Mutating a minibinder against a YlxP-like protein

The target was a YlxP-like protein: MSIGSLIIEAMIYNAQSLKQKRSVTKSVAARLKQRLNVSIAEINHQDVWQRTEWAIVSVSAEKKQAEKELQKAISILETYNDLEITNITWEWL

The starting binder was: SDEDEEQIERVMREAGASEEQISKMLAFYRKLVANGGRFSEAELEEFVKSLDSPGLVALEVVVRLARRANARSQ

Co-folded model of the target and the binder:
């Protein structure tokens, strides 16, 4: 059993309120959960308009499969024009 | 620490975890801190089996906080 985590810091450039930020972060979370077998939550910057930090977790029997799923998560995040990934940290438990 | 436990609770509630799941996670956090941030693979696997999807995302946060707390106590 392999447990892989992405810690992702990102900027949300056009957010002018927490409501606008949460609209973006909720859309991201919904899309990742719909397309992938991952768990996601915001773990920092909850009260900051233009920043977020997510933990994205995938569990699989094999490390290669969990890694592949998390790579797909990064690719999906890169499709958002108003979102810029500023840091990615990989952790394996 | 009280601050760490508040963060764990917040993340889990935002992810939709039940109070039972939150209580289990806090107990695991306290055990992990008491053990110097160490756990066996068997302990982790058994604990993970008891978690739902909201609990899995919080596990990463818990491990990070417990390891940080132990590093600061040295």

Every structure and outcome here came from comparing computed predictions, and none was measured.

1. Leu44Tyr, in the binder's third helix, ranked about level with the starting design, which remained the running best. Leucine had rested against target Ile3 and Leu93. Tyrosine kept those contacts and added a hydrogen bond to the backbone of Leu93, so the larger ring fitted but brought no evident benefit.

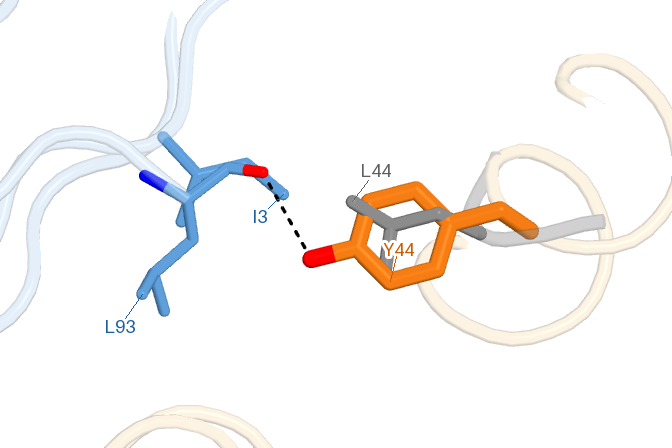
Leu44Tyr with target Ile3 and Leu93, showing the old side chain in gray, the new one in orange and target residues in blue. The close-ups each come from a single predicted structure, whose polar contacts are dashed; the discussion ignores those that don't recur across predictions.

2. Val11Tyr and Glu14Tyr, made together in the first helix, ranked lower. Binder Val11 had packed against target Ile43, while Glu14 only grazed target Glu42 and Gln46. The mutant could not be placed reliably. Two bulky rings may have crowded this face, but neither could be blamed individually.

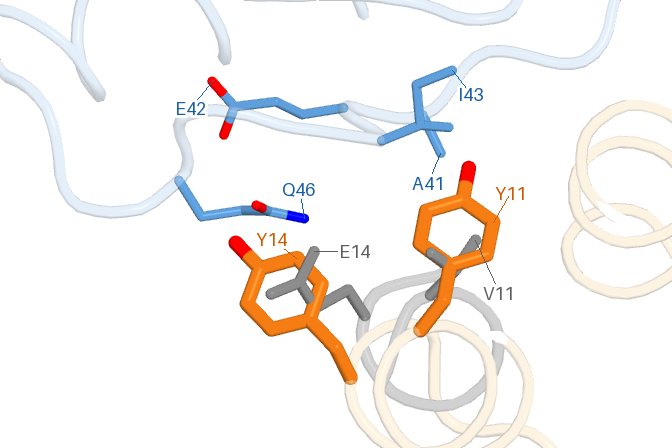
Val11Tyr and Glu14Tyr with target Ala41, Glu42, Ile43 and Gln46.

3. Val61Ile, in the fourth helix, left the ranking about the same and was not kept. Valine had touched target Ile43, and isoleucine offered similar chemistry with an extra carbon. Its placement was uncertain, so whether that contact survived was unclear.

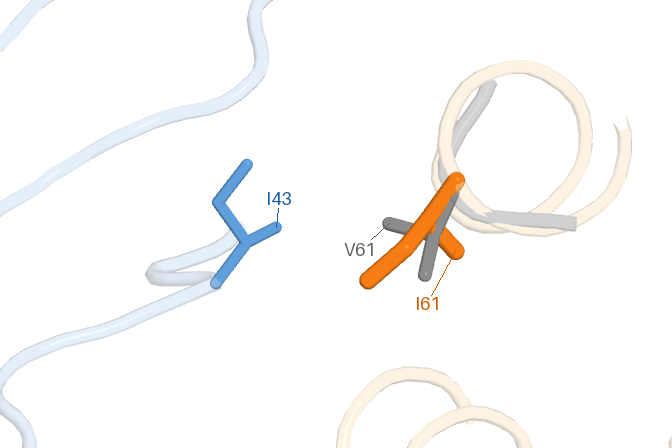
Val61Ile with target Ile43.

4. Leu56Glu ranked lower than the running best. This fourth-helix leucine had lain against target Val59, and the mutant had no dependable predicted arrangement. A likely cost was putting a charged group, which prefers water, where two hydrophobic side chains had met.

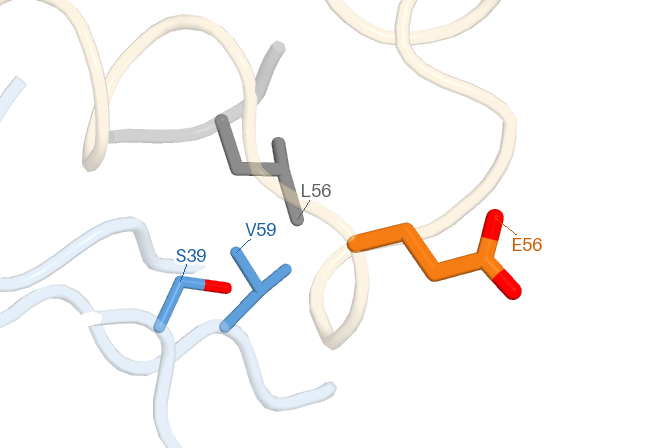
Leu56Glu laid onto the earlier design's pose, with target Ser39 and Val59.

5. With Glu45Trp, in the third helix, the design ranked lower. Glutamate had packed against target Met1. Aromatic rings often pair well with methionine, but this complex was too uncertain for contacts to explain the result.

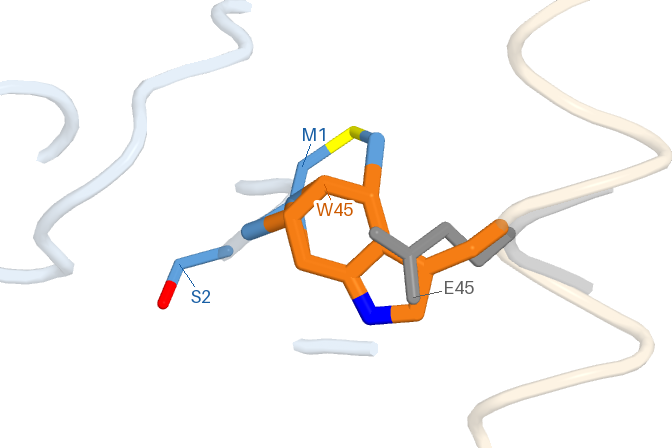
Glu45Trp with target Met1 and Ser2.

6. The double mutant Glu14Gln and Glu45Tyr ranked lower. Binder Glu14 had brushed target Glu42 and Gln46, and binder Glu45 had met target Met1. No trustworthy pose emerged. Each mutation removed a negative charge, and the second again put a ring at position 45, so either might have been responsible.

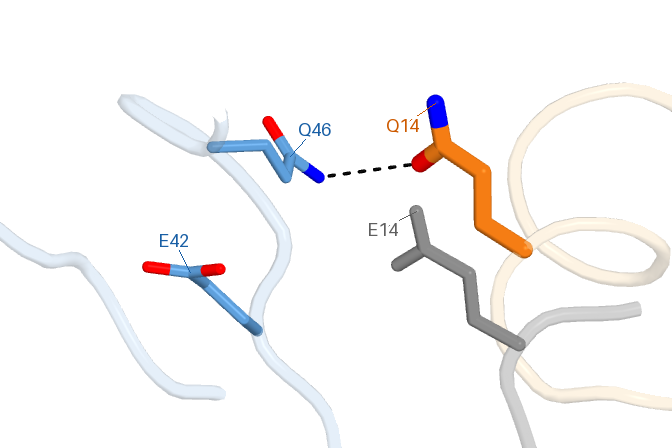
Glu14Gln with target Glu42 and Gln46.

7. Arg10Gly, in the first helix, made little difference to the ranking and was not carried forward. Removing the side chain erased a hydrogen bond to target Gln46, and binder Val11 also lost its packing against target Ile43. Neither contact appeared essential in this design.

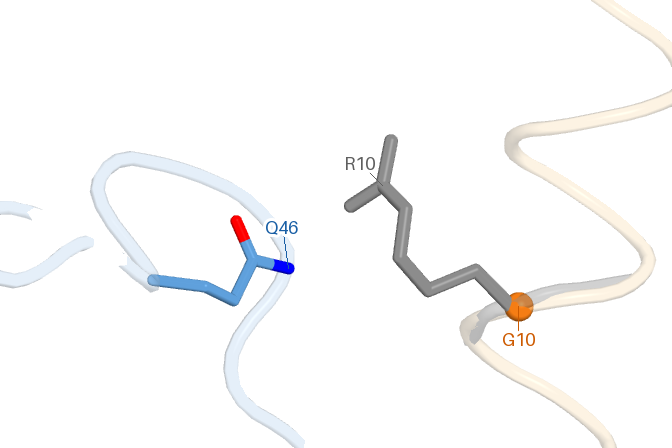
Arg10Gly with target Gln46.

8. Glu14Ile on its own ranked lower. Although glutamate had only skimmed target Glu42 and Gln46, replacing it left the binder's position in doubt. This suggested that a branched hydrocarbon was a poor substitute for an acidic group beside that polar patch.

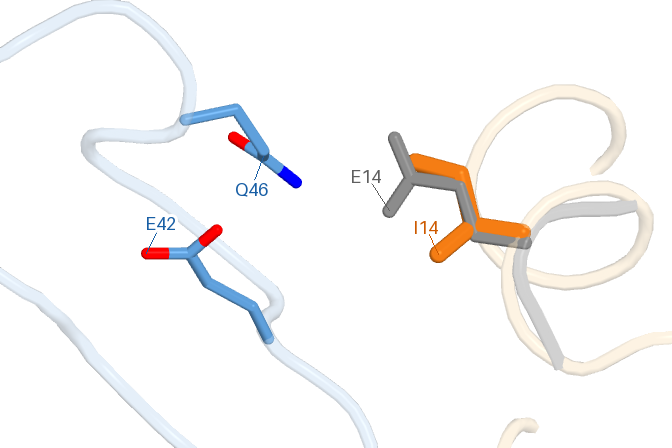
Glu14Ile superimposed on the earlier design's pose, with target Glu42 and Gln46.

9. Gln21Asp together with Ser53Tyr ranked far higher and became the running best. Position 21, in the second helix, had no lasting target contact before or after. In the fourth helix, Ser53 had hydrogen-bonded to target Ser39. Tyrosine instead lay along target Asn37, Val38 and Ser39 and hydrogen-bonded to the backbones of Asn37 and Val59. Binder Glu14 also settled against target Ala41 and Glu42, bonding to the latter's backbone, while binder Leu59 parted from target Leu93. Tyrosine's wider reach was a plausible cause, though the two mutations were never tested separately.

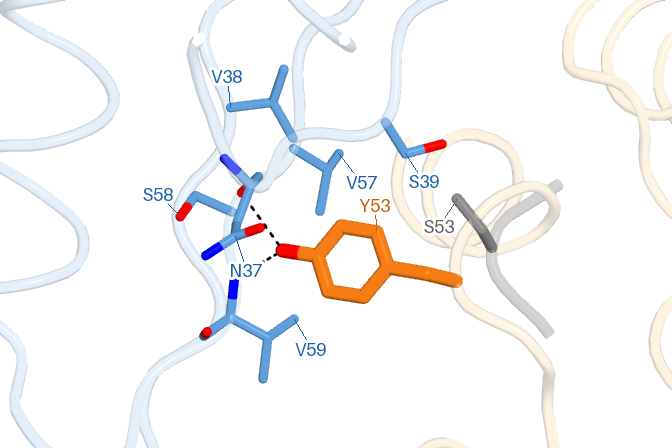
Ser53Tyr with target residues including Asn37, Val38, Ser39 and Val59.

10. Ser40Thr ranked about even with the new running best and was left behind. Neither side chain at this binder loop position made steady contact with the target, consistent with an added methyl group changing little.

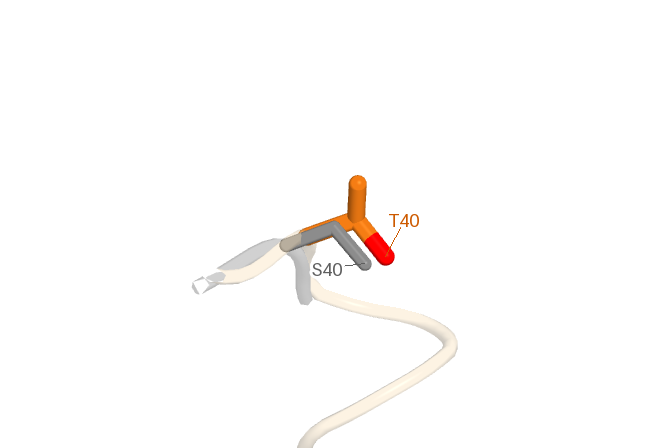
Ser40Thr, with no target residue near enough to be drawn.

11. Arg67Tyr, in the fourth helix, ranked far lower. Arginine had held no persistent target contact, and the mutant could not be positioned with confidence, so contacts did not explain the drop. Lost positive charge near target Glu91 was one possibility.

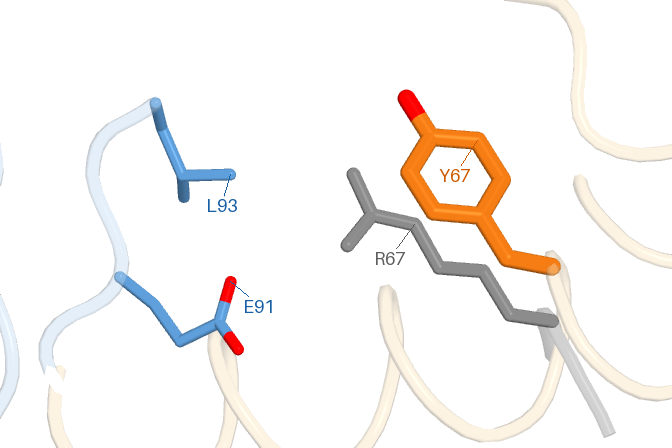
Arg67Tyr with target Glu91 and Leu93.

12. The Glu14Leu mutant ranked far lower. Glutamate had been packing against target Ala41 and Glu42 and hydrogen-bonding to the Glu42 backbone, despite the nearby like charge. The mutant's pose was unreliable, but a leucine side chain cannot make that bond. As with isoleucine, hydrophobic bulk seemed unable to stand in for the acid.

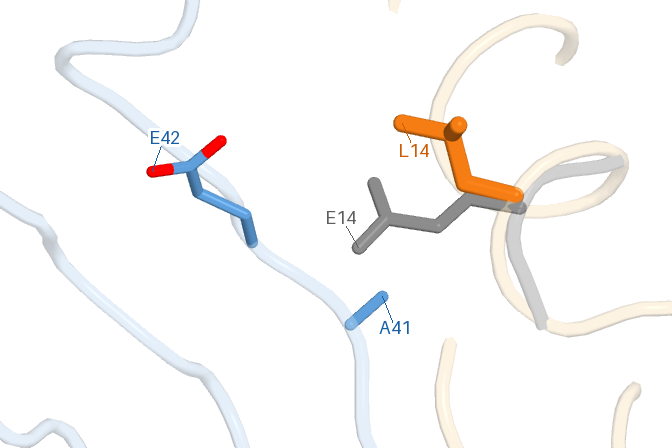
Glu14Leu overlaid on the earlier design's pose, with target Ala41 and Glu42.

13. Tyr53Arg ranked higher and took over as the running best. Tyrosine's bonds to the backbones of target Asn37 and Val59 gave way to an arginine that packed against and hydrogen-bonded to Asn37, with a backbone hydrogen bond to target Ser39. Binder Val61 lost its packing with target Ile43. A long, flexible side chain with a polar tip may have suited this target loop better than a rigid ring, though the contacts alone did not settle why.

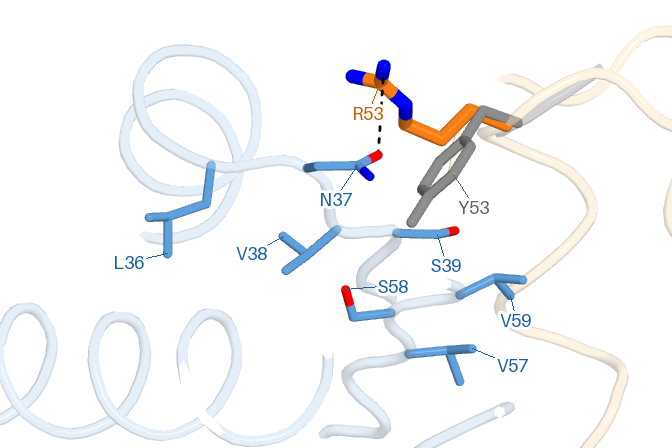
Tyr53Arg with target residues including Asn37, Val38, Ser39 and Val59.

14. With Arg64His, in the fourth helix, the design ranked far lower. Arginine was by then only lightly touching target Ile7 and Glu91, and histidine formed a hydrogen bond to Glu91. However, binder Glu14 lost its packing and backbone bond at target Ala41 and Glu42. The shorter, mostly neutral side chain may have gained its local bond at the price of shifting the binder.

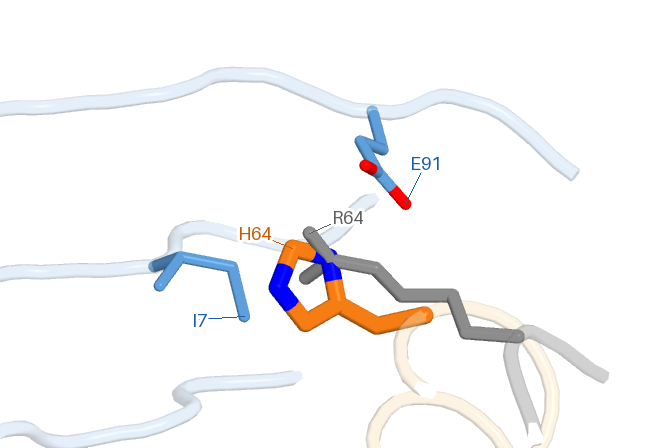
Arg64His with target Ile7 and Glu91.

15. Val11Trp combined with Val61Phe ranked far lower. Both valines had been in marginal contact with target Ile43. Tryptophan packed against it, whereas phenylalanine found no steady partner. Hydrogen bonds disappeared between binder Glu14 and the target Glu42 backbone, and between binder Glu60 and target Ser5. One or both rings were probably too large for this region.

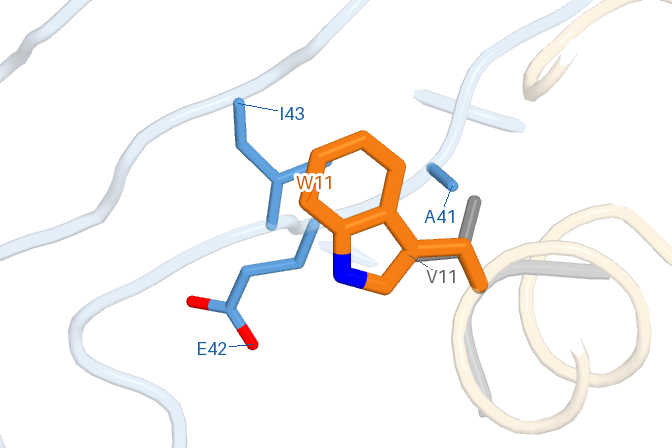
Val11Trp with target Ala41, Glu42 and Ile43.

16. Val11Ile ranked higher and was carried forward. Where valine had just grazed target Ala41, Glu42 and Ile43, isoleucine packed against Ile43. Binder Val61 regained that same partner, and binder Arg64 came to rest on target Ile7. In exchange, binder Val57 lost its backbone bond to target Ser39 and its contact with target Ala55, and binder Glu60 lost its bond to target Ser5. One extra carbon apparently improved the hydrophobic fit enough to outweigh those losses.

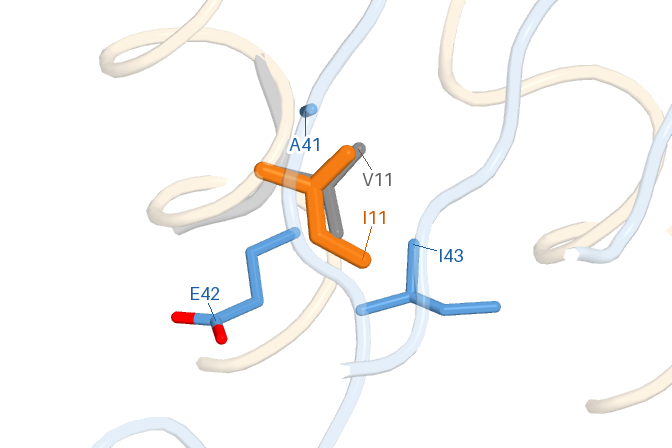
Val11Ile with target Ala41, Glu42 and Ile43.

17. Glu14Asp paired with Phe47Ile ranked higher, and both were kept. Aspartate retained the contact with target Ala41 and the bond to the Glu42 backbone, but no longer packed against Glu42, perhaps easing repulsion between the acids. Position 47, in the third helix, had no stable target contact in either form, while binder Val57 recovered target Ala55. The gain could not be assigned to either mutation alone.

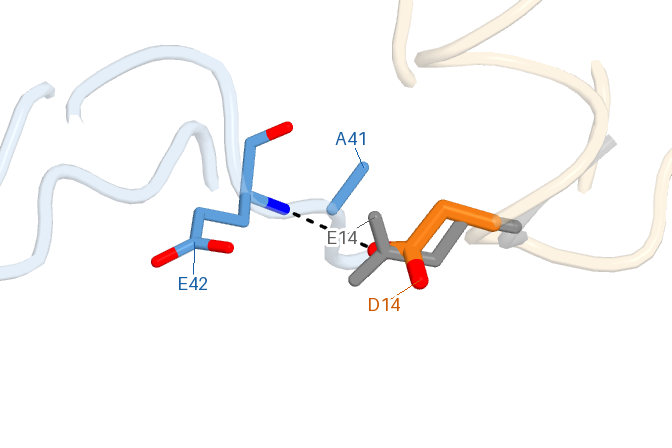
Glu14Asp with target Ala41 and Glu42.

That mutant was the overall best. It carried Val11Ile, Glu14Asp, Gln21Asp, Phe47Ile and Ser53Arg, ranked far higher than the start, and had a confidently predicted interface.

Its sequence was: SDEDEEQIERIMRDAGASEEDISKMLAFYRKLVANGGRFSEAELEEIVKSLDRPGLVALEVVVRLARRANARSQ

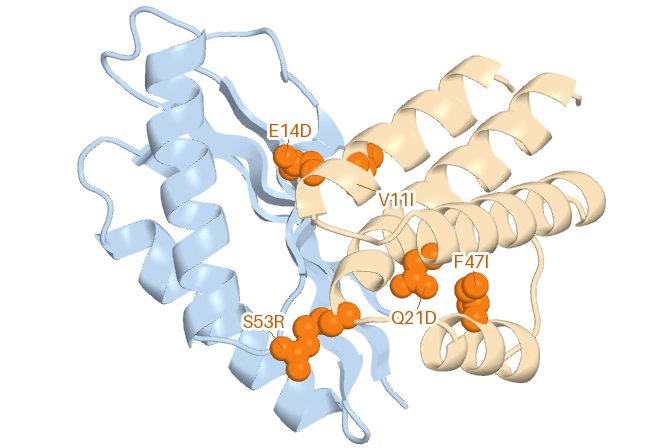
The final complex, with the target in pale blue, the binder in pale orange and side chains that differ from the start as orange spheres.

For this target, the predictions favored modest aliphatic side chains over its strands. Binder Ile11 and Val61 met target Ile43, binder Leu56 met target Val59, and binder Val57 covered target Ser39, Ile40, Ala41 and Ala55. Binder Leu44, Val48, Leu59 and Val63 shared the hydrophobic patch formed by target Met1, Ile3 and Leu93, with binder Glu45 also against Met1.

Around that packing, they favored particular polar groups: an acid at binder position 14 to bond with the target Glu42 backbone, arginine at 53 to engage target Asn37, and arginine at 64 to lie on target Ile7 and form a salt bridge with Glu91. They also favored keeping binder Arg67, despite its lack of a steady partner.

The predictions disfavored hydrophobic replacements at binder position 14, glutamate at 56, histidine at 64, tyrosine at 67 and tryptophan at 45. Aromatic rings at 11 and 61 also appeared only in lower-ranking mutants, though always alongside another mutation. Near target Ile43, the favored change was a small one, from valine to isoleucine at binder position 11.